# Designing a minibinder for a UspA domain-containing protein

The target, a UspA domain-containing protein from the Terrabacteria group (possibly one domain of it): MFKNILLPYDFENDFSAIPDYLEKVTDEDSVVVIYHVVTENDLAISVKYYNKHKEDIIREKEKKLTPFLRELEKRDIQYKIDVDFGHIKDTILEKITSGDINNGEFDLVIMSNHRVDLNIKHVLGDVTHKIAKRSSVPVLIVK

The starting binder, 64 residues long: EPEIEVYFPAETAGNRALRRLMRRLLRFLEEELSSSSGGNSKENSKRLRRMIKRIKRLMKELNQ

Co-folded model of the target and the binder:
Amino acid sequence: MFKNILLPYDFENDFSAIPDYLEKVTDEDSVVVIYHVVTENDLAISVKYYNKHKEDIIREKEKKLTPFLRELEKRDIQYKIDVDFGHIKDTILEKITSGDINNGEFDLVIMSNHRVDLNIKHVLGDVTHKIAKRSSVPVLIVK
Amino acid sequence: EPEIEVYFPAETAGNRALRRLMRRLLRFLEEELSSSSGGNSKENSKRLRRMIKRIKRLMKELNQ
């Protein structure tokens, strides 16, 4: 079983298959770090046009995770949420290298590469494979 | 049904701790192959077998 799992999360991909895979690779001592990166552009828009602070943005992202968290809780999967700001690829790679402050080094990265909307121009699939090729930790991609 | 891809950088396979992680991931993939052969496409099973073979070769080459 894997003990410290990084799950890069974005709201433009479908994560509905992920809880089942997490259940197969975790046990009661495992922790899943759900990791969302807010881009610098989205931060700037939120601050300038909506008068938000970073803590407001973090709260909103955590609230949007609620349906996914319920699926983990149904399976008794332990998790924590971590939200950072920066460039998606570089920030995730730095997180993989640094590990989690409280839980230490990751032993698996799980990524979803299943797009929810085919009209979205973000090529997260390219970012996913770029991360996987550079990761010092095994990466499981679910398409 | 979702497809799985596994990436494992070759330069990291020399670490004993990382080799343990490769073995765990290999076991997971072998279990996925067993469960998918009964209900999934033959193409998904072929992909899993190729990934398993690739990881096994990598582990053998880097154990030297």

The binder's first strand pairs with the target strand running from V139 to K143. Its first helix lies across target F2, P138 and L140, reaching from the acidic D107 to a target helix bearing Y21, K24 and V25.

All structures and binding changes here come from computation, and none is measured. Each candidate edits the working design, meaning the best binder so far.

## The paired strand and the helix face

Candidate 1: Does predicted binding rise after Y7H and F28V? Binder Y7 rests on target H129, A132, K133 and I141 and hydrogen-bonds to H129, while binder F28 nestles among target Y21, K24, V25 and L140.

Result: No, it falls. The variant cannot be placed reliably on the target, so its contacts are unknown. Shrinking both aromatic side chains probably costs buried surface.

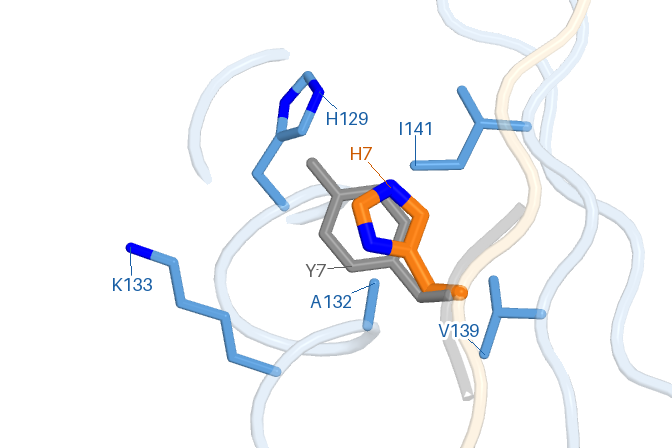
Y7H beside target H129, A132, K133 and I141, with the old side chain gray, the new one orange and target residues blue. Here and below, any dashes link polar atoms that lie close in one sampled model; the text follows the consensus of the predictions, so the two can differ.

Candidate 2: What is the binding outcome of L25M and F28V? Binder L25 touches target F2, and binder F28 covers the patch around target V25.

Result: No meaningful shift is predicted, and the working design stays. The variant's placement is uncertain, so this is weak evidence that valine can replace the ring.

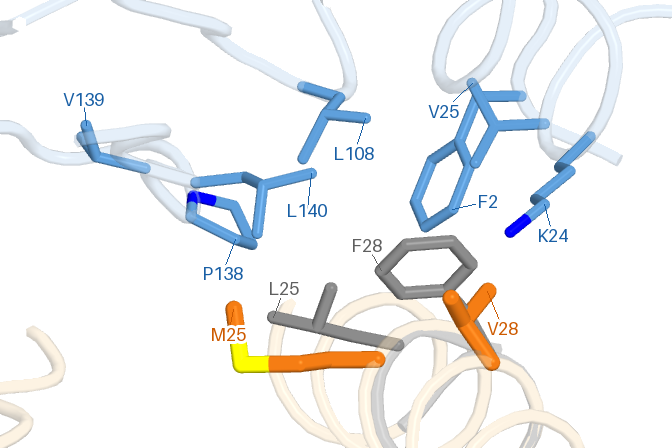
L25M and F28V, overlaid on the earlier pose, near target F2, K24, V25 and L140.

Candidate 3: Which way does binding move with V6Y and P9S? Binder V6 only grazes target V139 and L140, and binder P9 brushes target S135.

Result: Downward, by prediction. No dependable structure emerges, and the faint original contacts do not explain the loss. A bulkier strand residue or a looser loop might disturb the binder's own shape.

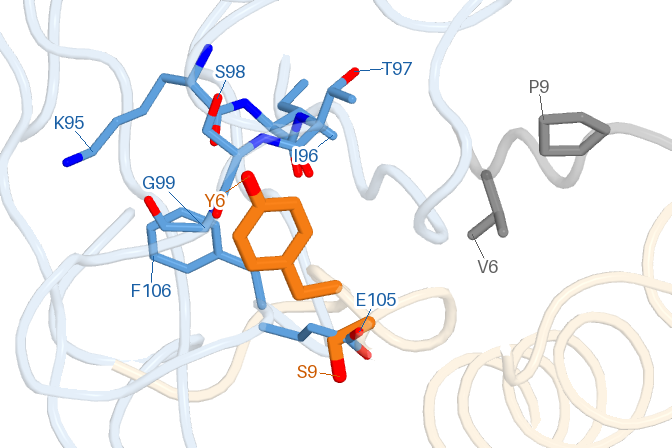
V6Y and P9S, overlaid on the earlier pose, with target K95 to G99, E105 and F106.

Candidate 4: What do Y7H, L21R, L25M and S41Y do to affinity? Binder Y7 lies against target H129 and its neighbors, L21 against target F2, D107 and P138, and L25 against target F2. Binder S41 has no lasting contact.

Result: They leave predicted affinity about unchanged, and none is kept. Gains and losses may cancel, but the binding geometry is too uncertain to tell.

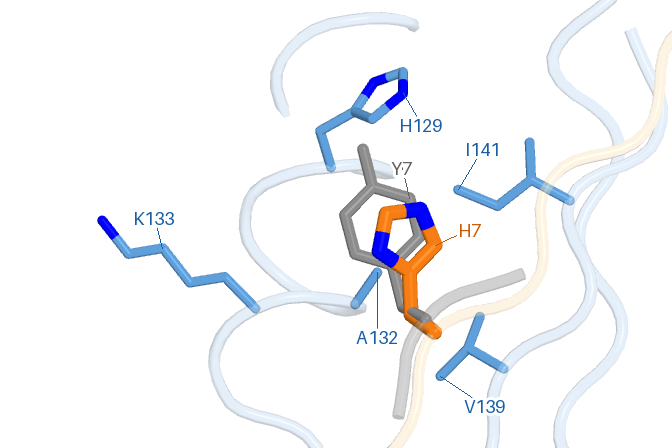
Y7H with target H129, A132, K133, V139 and I141.

## The target's acidic loop and hydrophobic patches

Candidate 5: Is L21R with R24L an upgrade? Binder L21 touches target F2, D107 and P138. Binder R24 forms a salt bridge with target D107, leans on F2 and hydrogen-bonds to the backbone of M1.

Result: Yes, a large predicted upgrade, and this becomes the working design. Binder R21 forms salt bridges with target E105 and D107 and a hydrogen bond to the F106 backbone, while binder L24 settles on target M1 and F2. Binder F8 and L25 lose some packing. The exchange seems to put positive charge closer to the acidic loop and a nonpolar side chain against nonpolar partners, though neither edit is tested alone.

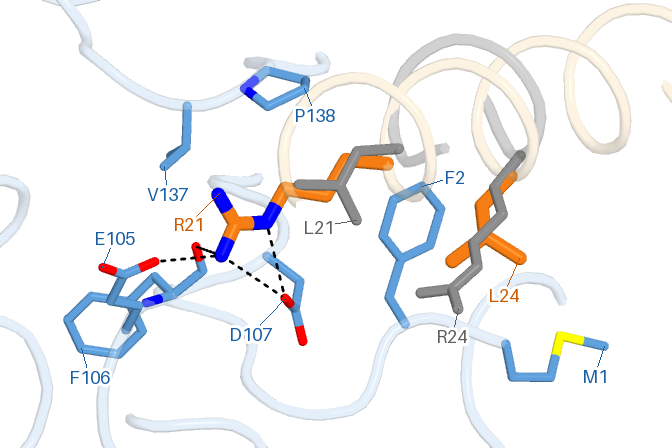
L21R and R24L with target M1, F2, E105, F106 and D107.

Candidate 6: Does binding rise after Y7E and F28G? Binder Y7 covers target H129, A132, K133 and I141, and binder F28 fills the patch between target Y21 and L140.

Result: No, predicted binding falls steeply, and no trustworthy pose remains. Glutamate brings charge to a partly nonpolar surface and glycine has no side chain, so both patches probably lose their packing.

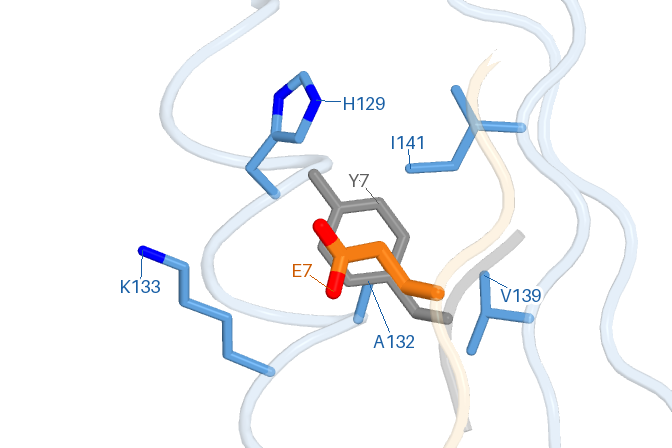
Y7E beside target H129, A132, K133 and I141.

Candidate 7: What comes of E3R, I4L, R20N and R21L? Binder E3 pairs with the backbone of target K143, and I4 touches target Y21, L140 and V142. Binder R20 and R21 both form salt bridges with target D107, and R21 also reaches target E105.

Result: A large reduction in predicted binding. The new contacts cannot be established. Removing both arginines from the acidic loop is a plausible cause, although the strand edits may contribute.

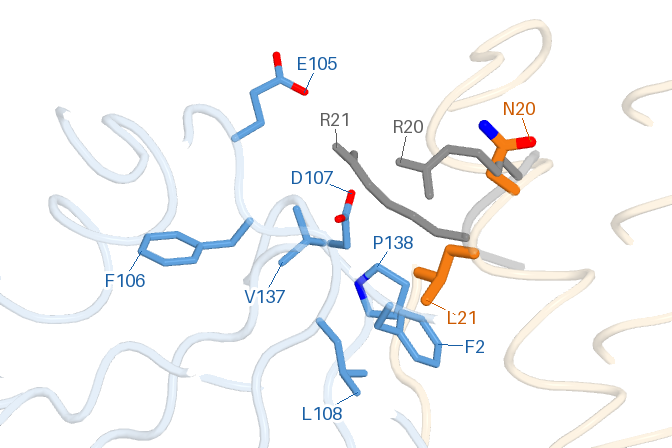
R20N and R21L, overlaid on the earlier pose, near target E105, F106 and D107.

Candidate 8: In which direction do L25M and F28V move binding on the present working design? Binder L25 now only skims target F2 and P138, while binder F28 still sits among target Y21, K24, V25 and L140.

Result: Sharply downward, in the prediction. Binder M25 reaches target F2 and L140, but V28 hardly meets target V25, and binder R21 loses its salt bridges. Valine appears too short for this patch. The same pair is neutral in candidate 2, which suggests that an edit's cost depends on the interface around it.

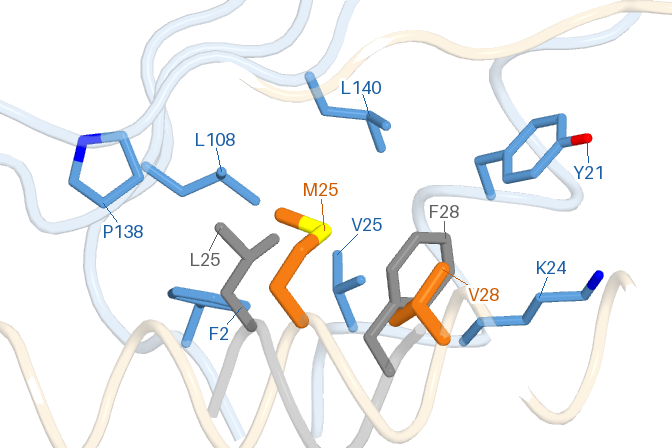
L25M and F28V with target F2, Y21, K24, V25 and L140.

Candidate 9: What do A13K, N15P, L25M and S35E do to affinity? Binder L25 lightly brushes target F2 and P138, and the other three have no consistent target partner.

Result: They raise predicted affinity, and all four enter the working design. Binder E35 forms a salt bridge with target K24, M25 rests on target F2, and F8 regains target P138. Binder K13 and P15 stay off the interface. The added charge pair and methionine's flexible reach are likely contributors, but their shares cannot be separated.

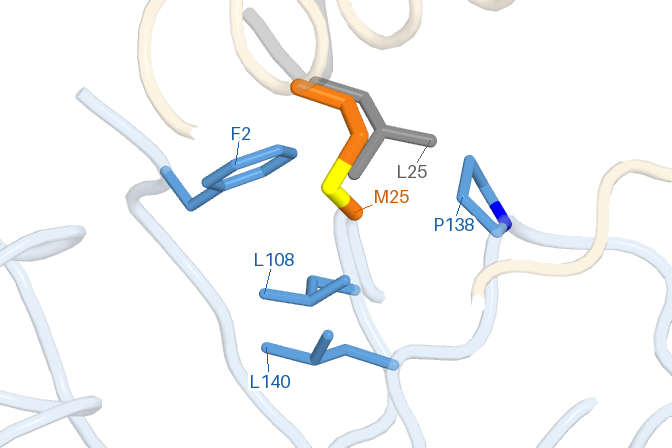
L25M with target F2, L108, P138 and L140.

## The strand, its adjoining loop and the helix

Candidate 10: Is F8H with E35D an upgrade? Binder F8 lies on target P138, and binder E35 pairs with target K24.

Result: No, a large predicted downgrade. Binder H8 still touches target P138, but D35 loses the salt bridge, and a new one between binder R20 and target D107 does not compensate. Aspartate is probably too short, and histidine may be too polar to replace phenylalanine against proline.

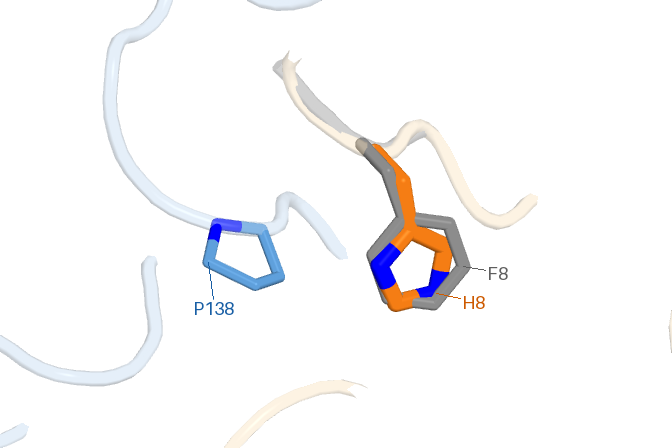
F8H beside target P138.

Candidate 11: Does binding rise after F8Y and E11K? Binder F8 contacts target P138, while binder E11 has no regular partner on the target.

Result: No, it is predicted to fall a long way. Neither new residue holds a target contact, although binder R20 again gains target D107. Tyrosine's hydroxyl may fit poorly, or the charge reversal may shift the loop.

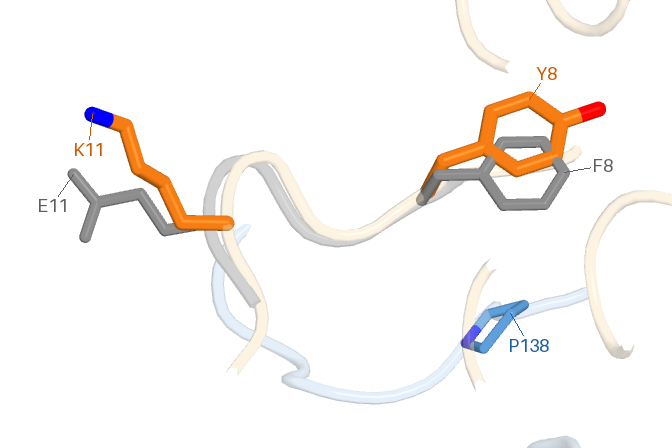
F8Y and E11K with target P138.

Candidate 12: What is the outcome of I4Y and Y7Q? Binder I4 tucks against target Y21, L140 and V142, and binder Y7 against target H129, A132, K133 and I141.

Result: A severe reduction in computed binding, with the binder's position left unresolved. Tyrosine may crowd the space that isoleucine fills, while glutamine lacks the broad ring that position 7 seems to need.

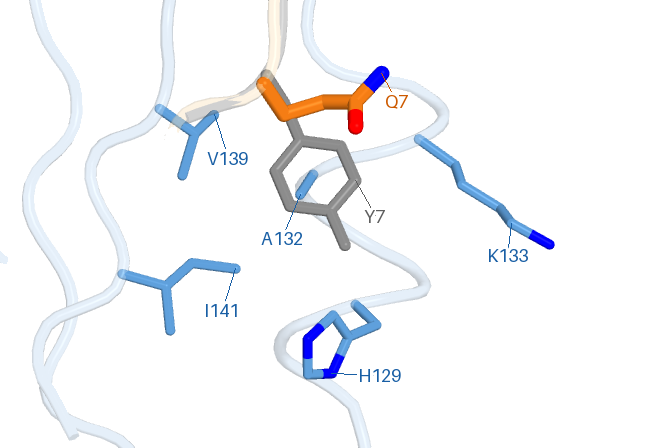
Y7Q beside target H129, A132, K133 and I141.

Candidate 13: Which way does binding go with E5L, R21M, L24V and F28L? Binder E5 bonds to target H129 and K143, and R21 to target E105 and D107. Binder L24 covers target M1 and F2, and F28 the patch around target V25.

Result: Steeply downward, as modelled. Binder L5 keeps only its backbone bond to target I141, and M21 packs without salt bridges. Binder V24 loses target M1, and L28 loses target V25. Lost charge pairing and thinner packing probably outweigh the hydrogen bonds gained by binder Y7 and E32.

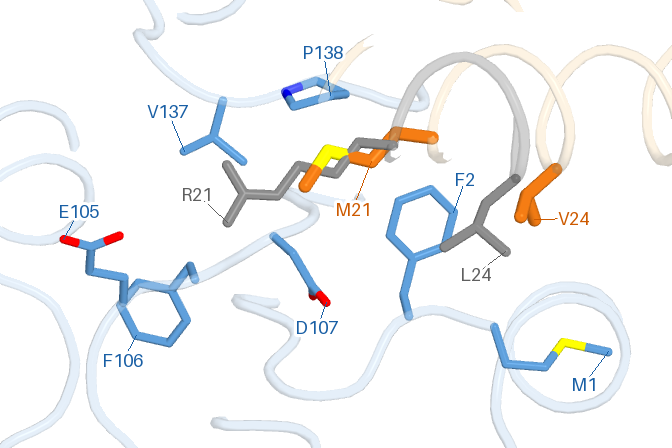
R21M and L24V with target M1, F2, E105, D107 and P138.

Candidate 14: What do Y7H and F8Y do to affinity? Binder Y7 spans target H129, A132, K133 and I141, and binder F8 meets target P138.

Result: They greatly lower predicted affinity. Binder H7 keeps target A132, I141 and the backbone bond to V139 but loses H129 and K133, suggesting that its ring is too small. Binder Y8 still reaches target P138 here, so the contacts reveal no cost from that edit, though one is possible.

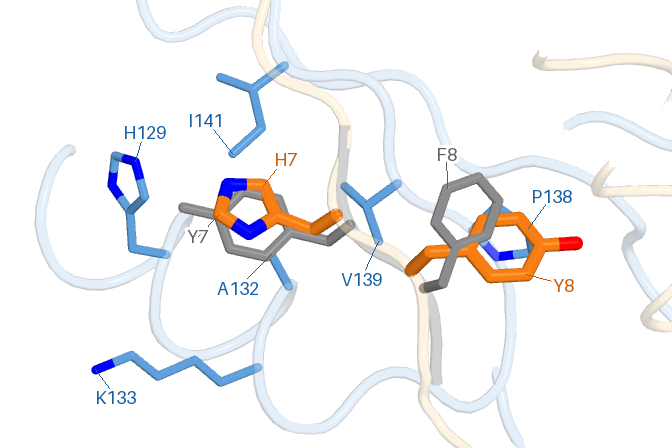
Y7H and F8Y with target H129, A132, K133, P138 and I141.

## The rim and the center of the interface

Candidate 15: Is E1H with R19L an upgrade? Binder E1 starts the chain and R19 sits in the first helix, and neither has a persistent target contact.

Result: Yes, a predicted upgrade, and both edits join the working design. Neither new residue engages the target, so contacts do not explain the gain. An effect on the binder's own fold is possible.

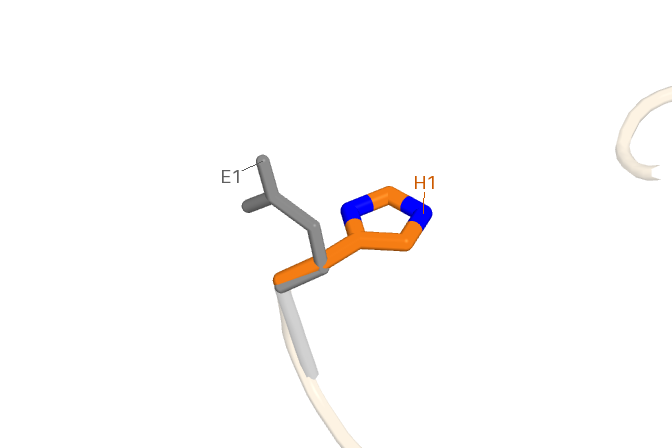
E1H, with no target residue near enough to be drawn.

Candidate 16: Does binding rise after E5V, P9V, R21N and E32W? Binder E5 forms a salt bridge with target K143, R21 with target E105 and D107, and E32 with target K24. Binder P9 lies along target S136, V137 and P138.

Result: No, predicted binding drops heavily, and the complex cannot be modelled with confidence. Removing complementary charges all along the interface is a likely cause, and losing proline may also loosen the loop.

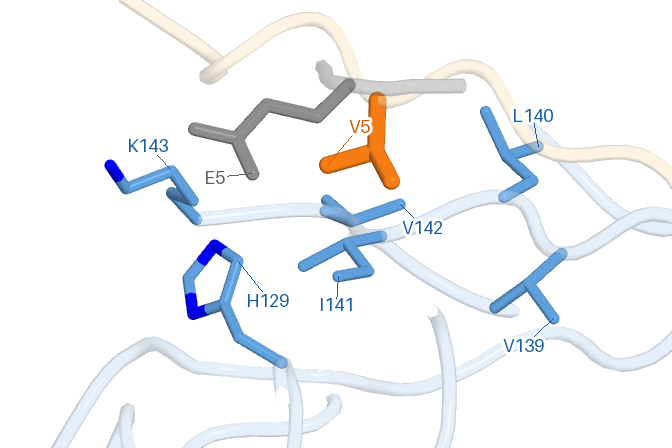
E5V, overlaid on the earlier pose, near target H129, I141 and K143.

Candidate 17: What is the binding outcome of Y7H and L18G? Binder Y7 covers target H129, A132, K133 and I141, and binder L18 touches target P138.

Result: A predicted reduction. Binder H7 again loses target H129 and K133, and G18 leaves target P138, despite new contacts from binder R20 and R21 to target M1 and F2. Reduced packing probably matters, and glycine may also weaken the helix.

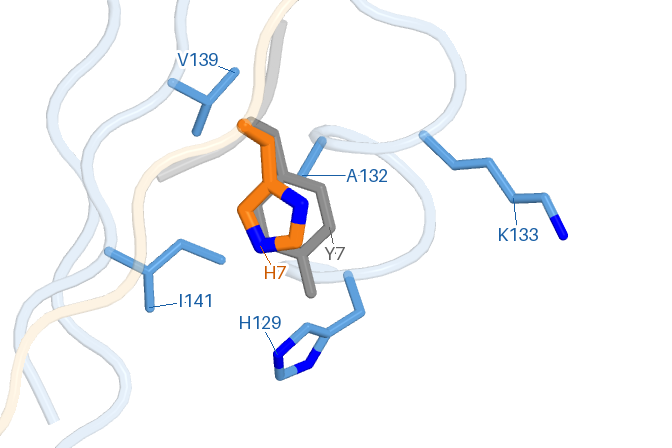
Y7H near target H129, A132, K133, V139 and I141.

Candidate 18: In which direction do I4W, F8V, R21M and F28Y take binding? Binder I4 and F28 share target Y21 and L140. Binder F8 rests on target P138, and R21 engages the target's acidic loop.

Result: Far downward, by prediction, with no reliable placement. Larger side chains at positions 4 and 28 may crowd their shared patch, and methionine cannot replace arginine's salt bridges.

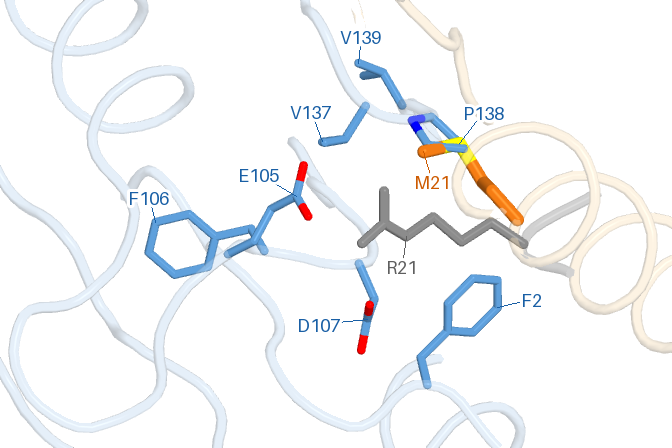
R21M, overlaid on the earlier pose, near target F2, E105, D107 and P138.

Candidate 19: What do E5R and F28I do to affinity? Binder E5 hydrogen-bonds to target H129 and pairs with target K143, while binder F28 contacts target Y21, K24, V25 and L140.

Result: They lower predicted affinity, so the working design stays. Binder R5 retains only its backbone bond to target I141, I28 loses target Y21 and L140, and R21 loses its salt bridges. Arginine is probably unwelcome beside the target's positive K143, and isoleucine seems unable to span the patch.

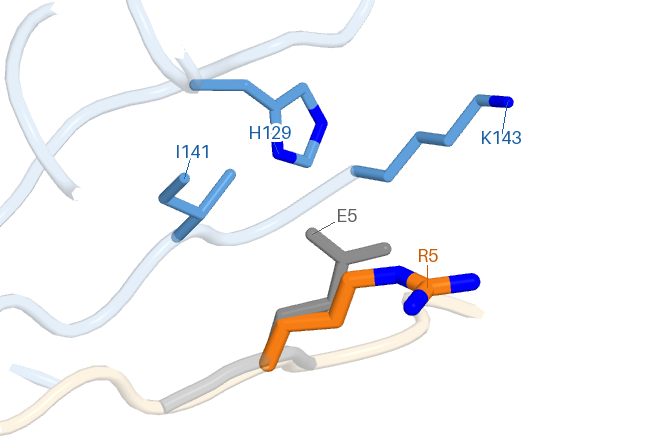
E5R with target H129, I141 and K143.

## The whole interface

The best design overall is candidate 15, predicted to bind far better than the start. It carries E1H, A13K, N15P, R19L, L21R, R24L, L25M and S35E.

Its sequence: HPEIEVYFPAETKGPRALLRRMRLMLRFLEEELSESSGGNSKENSKRLRRMIKRIKRLMKELNQ

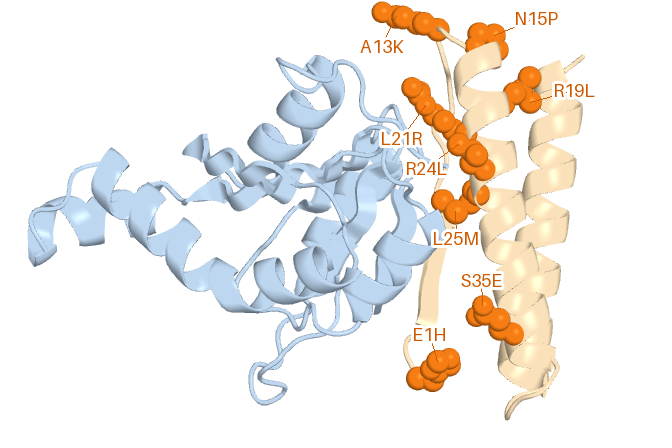
The final complex, with the target pale blue, the binder pale orange and side chains that differ from the start as orange spheres.

What does this target want from a binder? Because every candidate combines edits, preferences at single positions are inferences. The predictions favor a strand whose backbone pairs with target V139, I141 and K143. Along it, they favor a compact hydrophobic I4, an acidic E5 facing target H129 and K143, and a broad aromatic Y7 reaching target H129 and K133. Binder F8, P9 and L18 supply nonpolar cover for target P138.

On the helix, they favor arginine at position 21 for target E105 and D107, supported by binder R20. Nonpolar L24 and M25 suit target F2, phenylalanine at 28 spans target Y21, K24, V25 and L140, and glutamates at 32 and 35 reach target K24.

The predictions generally disfavor smaller side chains at binder positions 7 and 28, bulky rings at 4, polar rings at 8, a shorter acid at 35, and loss of the charge at 5 or 21.